Researcher: The binder covers a mostly helical face of a YecA family protein from Cellvibrionales, where hydrophobic side chains lie among acidic ones, next to a loop.

The target is: MDYDEISHAFIKANLVGSPAELHGFLAGSASSGKLLSADSLIETVAKFLEVSSERVEDLGTMLIELYQFSVNQINNNDYEFSPILPDGEFILSERLASMGEWCQGFLYGLGSSELFSNLEIQKNISEALDDLASISNVQVSDDQYEGDETDNEANYIEIVEYIKIAVLTIFTELKAKNDESQQIIH

The starting minibinder is: MRPKTQRDYVLEAFEVSPSLREAFDRARAEYPGPPLPPLEEMTEEELQAFLRARIREILERLR

Modeller: Both the structures and the binding changes are computed, not measured. The best design so far serves as the template for each mutant.

Researcher: Binder Leu51, in helix 3, rests against target Tyr162. Does Leu51Pro improve binding, or is it a liability?

Modeller: It's a severe predicted liability, and no reliable pose emerges. Proline lacks a backbone amide hydrogen and probably disrupts the helix.

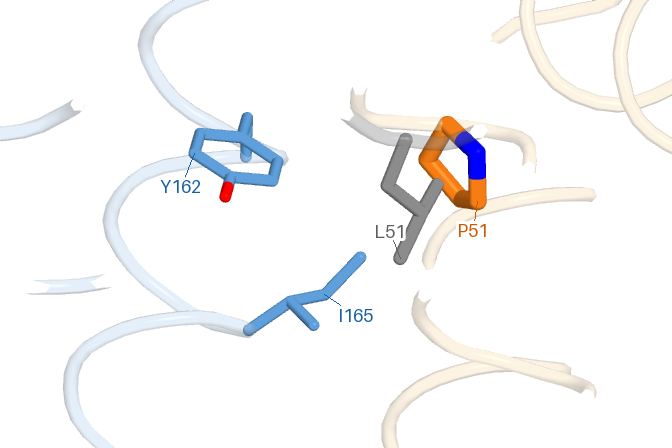
Leu51Pro near target Tyr162 and Ile165, with the old side chain gray, the new one orange and target residues blue. Only one of the repeated predictions is pictured each time, with dashes for its possible hydrogen bonds; some don't hold up in repeat predictions, and the text doesn't count them.

Researcher: Further along that helix, Ile55 meets target Asp131, Ile135 and Tyr162. What would you expect from Ile55Leu?

Modeller: Expect much weaker binding. Leucine keeps those partners and adds Ile159, but binder Lys4, Ala13 and Leu20 each lose a contact. Its different branching may shift how the binder sits.

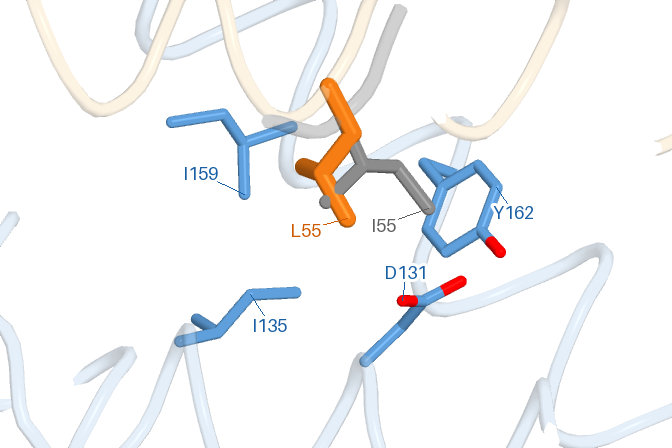
Ile55Leu with target Asp131, Ile135, Ile159 and Tyr162.

Researcher: Leu20, in binder helix 2, lies against target Glu158, Glu161 and Tyr162. Tell me if Leu20Asn compromises binding.

Modeller: Yes, predicted binding is badly compromised. The pose shifts, asparagine meets target Ile157 instead, and hydrogen bonds to target Asn77 disappear. A small polar group probably cannot replace leucine's nonpolar packing.

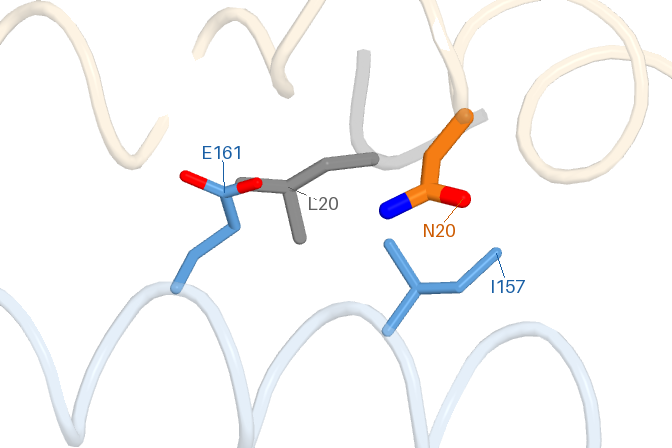
Leu20Asn with target Ile157 and Glu161, the old binder overlaid on the new pose.

Researcher: Tyr9, in binder helix 1, hydrogen-bonds to target Asn77 and Thr172 and contacts Ile165, Leu168 and Thr169. Would Tyr9Arg be preferred over the template?

Modeller: No, the template is predicted to bind far better, and the mutant cannot be placed with confidence. Arginine's charge is probably a poor substitute for a ring on this partly hydrophobic patch.

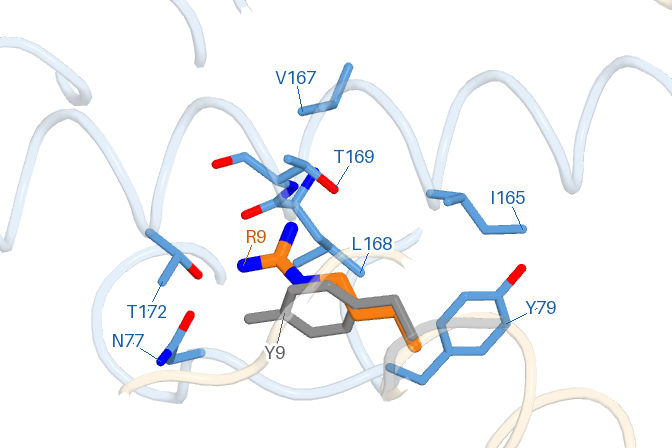
Tyr9Arg overlaid on the template's pose, near target Asn77, Ile165, Leu168 and Thr172.

Researcher: Can I order Tyr9Gly, at that same position, without worrying about losing binding?

Modeller: No, predicted binding drops sharply, again without a dependable pose. Glycine removes both ring and hydroxyl, and may also loosen the helix.

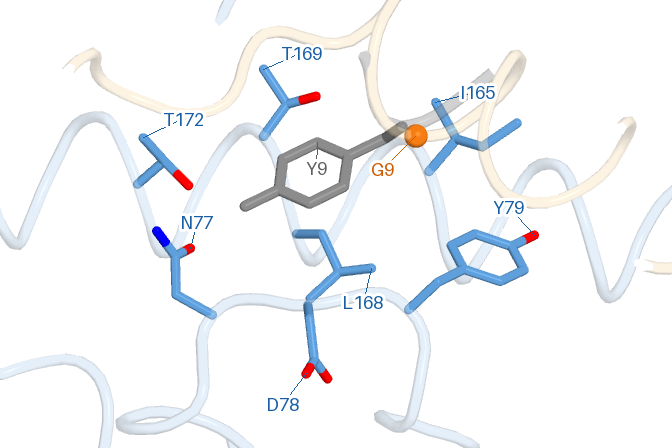
Tyr9Gly overlaid on the template's pose, near target Asn77, Ile165, Leu168 and Thr172.

Researcher: Ala23, in binder helix 2, only grazes target Glu158. Is Ala23Asn an improvement or a liability?

Modeller: A large liability, by prediction. Asparagine just brushes target Ala154, while binder Leu20 and Arg54 lose their packing on target Tyr162. The local contacts don't explain so large a drop, though asparagine's low helix propensity may contribute.

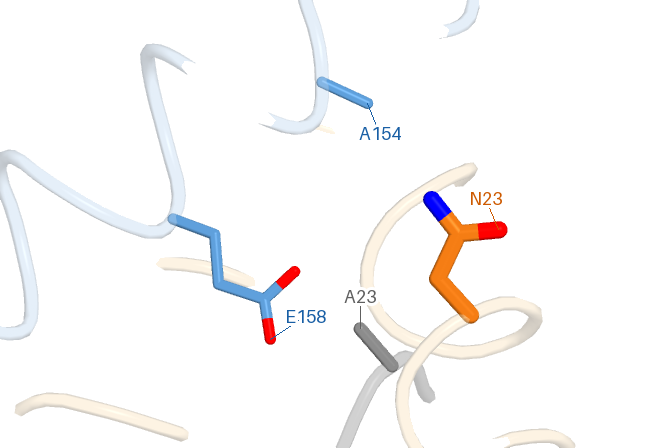
Ala23Asn with target Ala154 and Glu158.

Researcher: What would you expect from Leu20Phe, where leucine contacts target Glu158, Glu161 and Tyr162?

Modeller: Expect stronger binding, probably. Phenylalanine keeps those partners and reaches target Ile165, although binder Ala13 loses touch with it. The broad ring seems to fill this space better. The mutant becomes the template.

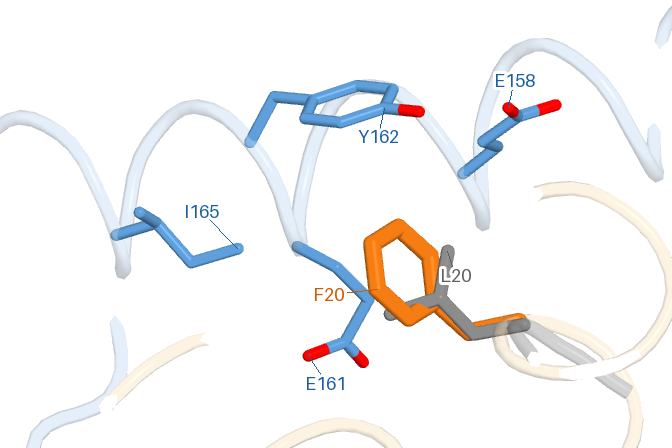
Leu20Phe with target Glu158, Glu161, Tyr162 and Ile165.

Researcher: Val16, in binder helix 1, leans on Tyr79 in the target's loop. Tell me if Val16His compromises binding.

Modeller: No, predicted binding is intact but no better, so valine stays. Histidine leans on the same tyrosine, suggesting some latitude here.

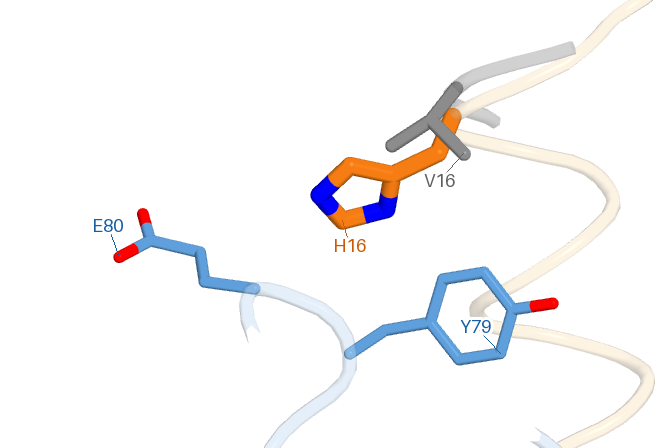
Val16His with target Tyr79 and Glu80.

Researcher: Would Leu51Met, at the position touching target Tyr162, be preferred over the template?

Modeller: Yes, it's predicted to bind better. Methionine keeps Tyr162 and adds Ile165, and binder Gln6 picks up target Thr169. A flexible, helix-friendly side chain probably reaches further across the hydrophobic patch. The template now carries Leu20Phe/Leu51Met.

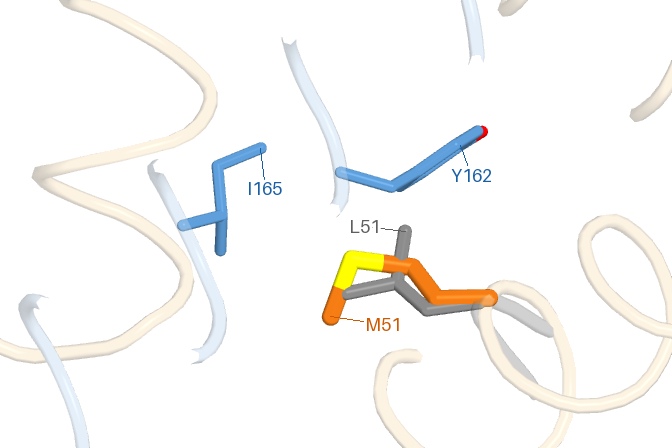
Leu51Met with target Tyr162 and Ile165.

Researcher: Glu12, in binder helix 1, lies against target Tyr79 and hydrogen-bonds to its backbone. Can I order Glu12Tyr without risking binding?

Modeller: No, predicted binding drops. The new ring contacts target Tyr79 and Glu80, but the backbone bond goes, and binder Ala13 and Val16 lose Tyr79. The added packing apparently cannot replace that arrangement.

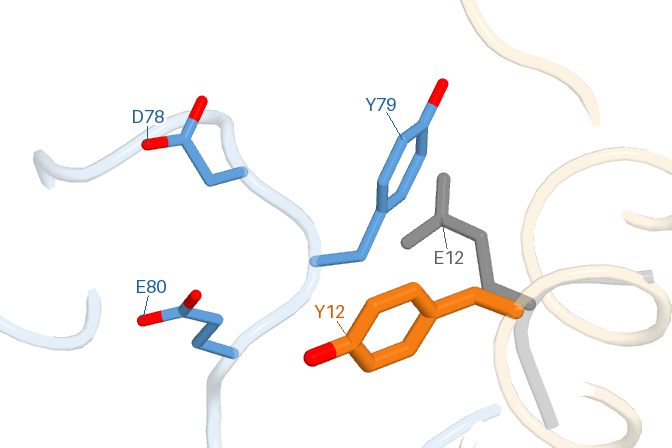
Glu12Tyr with target Asp78, Tyr79 and Glu80.

Researcher: Its neighbor Ala13 also touches target Tyr79. Does Ala13Met help binding, or is it a liability?

Modeller: It's a major predicted liability. Methionine contacts target Ile165 instead, binder Glu12 loses its bond to Tyr79, and binder Phe20 loses Tyr162. There is probably too little room for the extra bulk.

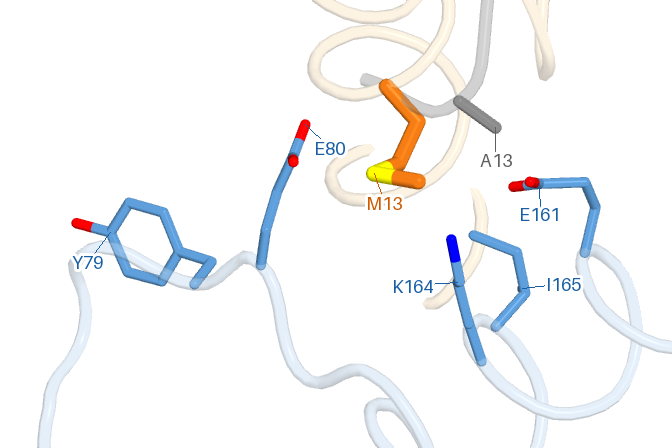
Ala13Met with target Tyr79, Glu161 and Ile165.

Researcher: Binder Phe20 spans target Glu158, Glu161, Tyr162 and Ile165. What would you expect from Phe20Ile?

Modeller: Expect far weaker binding. Isoleucine retains only Glu161. Hydrophobicity alone seems insufficient: a side chain that branches near the backbone apparently lacks the reach of leucine or phenylalanine.

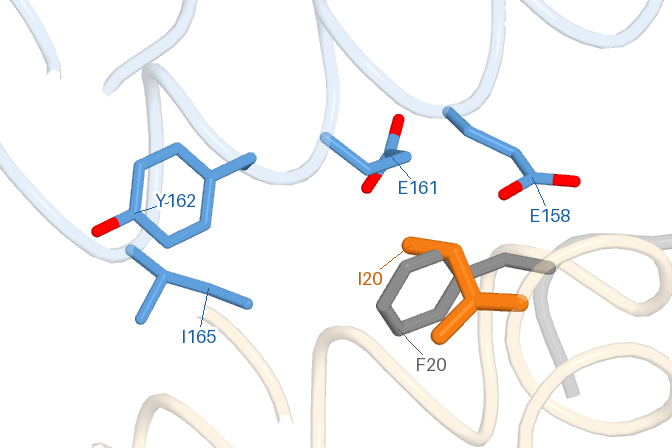
Phe20Ile with target Glu158, Glu161, Tyr162 and Ile165.

Researcher: Pro3, in the binder's opening loop, scarcely reaches target Thr172. Tell me if Pro3Tyr compromises binding.

Modeller: No, predicted binding is about the same, and proline stays. Tyrosine meets target Thr172 and Ala176 and hydrogen-bonds to Asp179, but contacts from a possibly mobile end may be worth little.

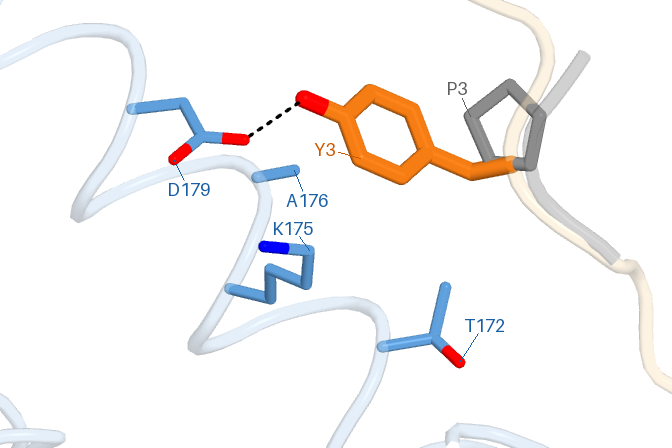
Pro3Tyr with target Thr172, Ala176 and Asp179.

Researcher: Ile58, in binder helix 3, sits against target Asn155, Glu158 and Ile159. Would Ile58Glu be preferred over the template?

Modeller: No, the predictions strongly favor the template. Glutamate still touches Glu158 and Ile159, but brings its negative charge close to Glu158's. Repulsion and the loss of a nonpolar side chain probably both hurt.

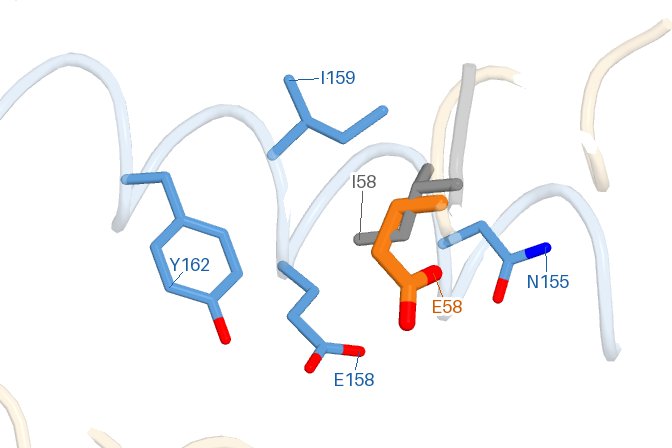
Ile58Glu with target Asn155, Glu158 and Ile159.

Researcher: In this template, Tyr9 bonds to target Asn77 and Thr172 and contacts Tyr79, Ile165 and Leu168. Can I order Tyr9Glu without losing binding?

Modeller: No, binding is expected to fall. Glutamate keeps Ile165 and Leu168 but loses Tyr79 and the hydrogen bonds. As with arginine and glycine, the likely problem is that nothing replaces tyrosine's combination of ring and hydroxyl.

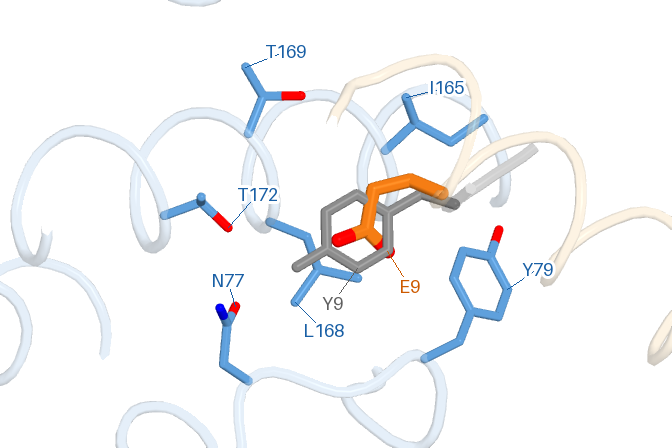
Tyr9Glu with target Asn77, Tyr79, Ile165, Leu168 and Thr172.

Researcher: Arg52, in binder helix 3, forms salt bridges with target Glu127 and Asp131. Does Arg52Glu improve binding, or is it a liability?

Modeller: Neither; it's predicted to be neutral, so arginine stays. Both bridges vanish, and glutamate only skims Asp131. They may contribute little because water competes for the charges.

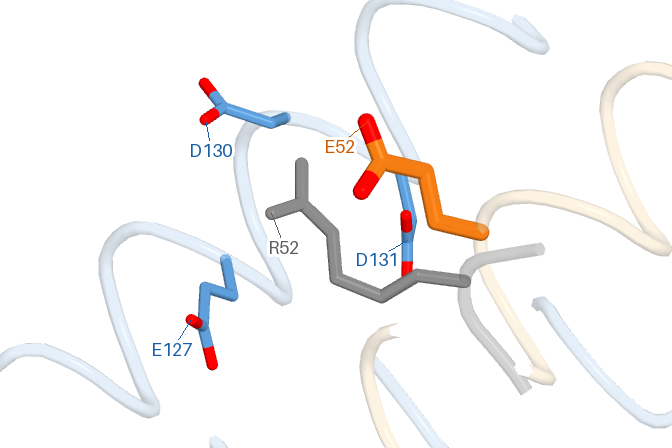
Arg52Glu with target Glu127, Asp130 and Asp131.

Researcher: Binder Ala23 now rests on target Glu158. What would you expect from Ala23Lys?

Modeller: Expect roughly unchanged binding, so alanine stays. Lysine touches Glu158 without forming a salt bridge. Both alanine and lysine suit helices better than asparagine does, which may matter more here than size.

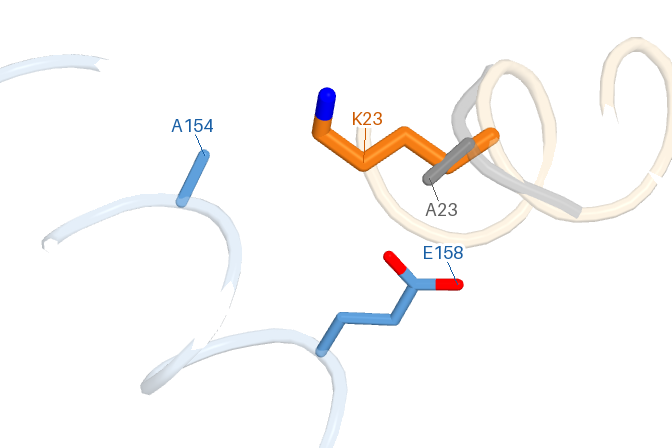
Ala23Lys with target Ala154 and Glu158.

Researcher: Leu59, in binder helix 3, nestles against target Ser134, Ile135, Val138 and Ile159. Tell me if Leu59Asn compromises binding.

Modeller: Yes, predicted binding is compromised. Asparagine hydrogen-bonds to Ser134 and keeps Val138 but loses both isoleucines. The polar bonds apparently don't repay the lost hydrophobic packing.

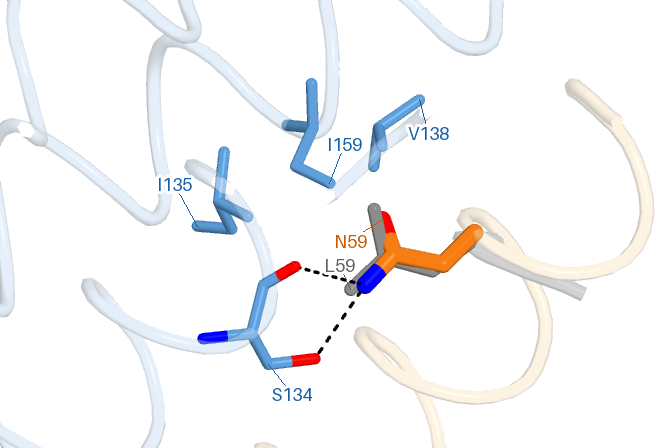
Leu59Asn with target Ser134, Ile135, Val138 and Ile159.

Researcher: Which design comes out best overall?

Modeller: Leu20Phe/Leu51Met, which has a confidently modelled interface and is predicted to bind better than the start.

Its sequence is: MRPKTQRDYVLEAFEVSPSFREAFDRARAEYPGPPLPPLEEMTEEELQAFMRARIREILERLR

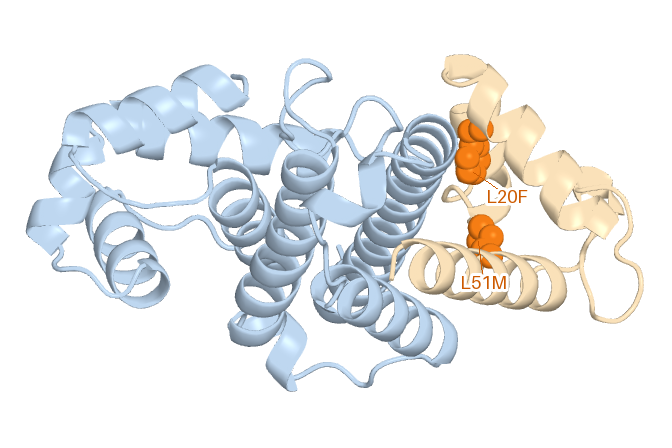
The final complex, with the target pale blue, the binder pale orange and the Leu20Phe/Leu51Met side chains as orange spheres.

Researcher: What does this target want from a binder?

Modeller: The predictions favor nonpolar side chains that reach both target Tyr162 and Ile165: phenylalanine at binder position 20 and methionine at 51. Along helix 3, they favor isoleucine at 55 and 58 and leucine at 59, covering target Ile135, Val138 and Ile159 between them. Near the target's Asn77 and Tyr79, they favor Tyr9 for packing and hydrogen bonding, Glu12 for its backbone bond, and a small residue at 13.

Binder positions 3, 16 and 52 each tolerate the substitution tried, and 23 accepts lysine but not asparagine. The predictions argue against proline in helix 3, polar replacements for the hydrophobic anchors, and an acid at 58 beside target Glu158. Shape matters too, since even leucine at 55 and isoleucine at 20 are predicted to cost a great deal.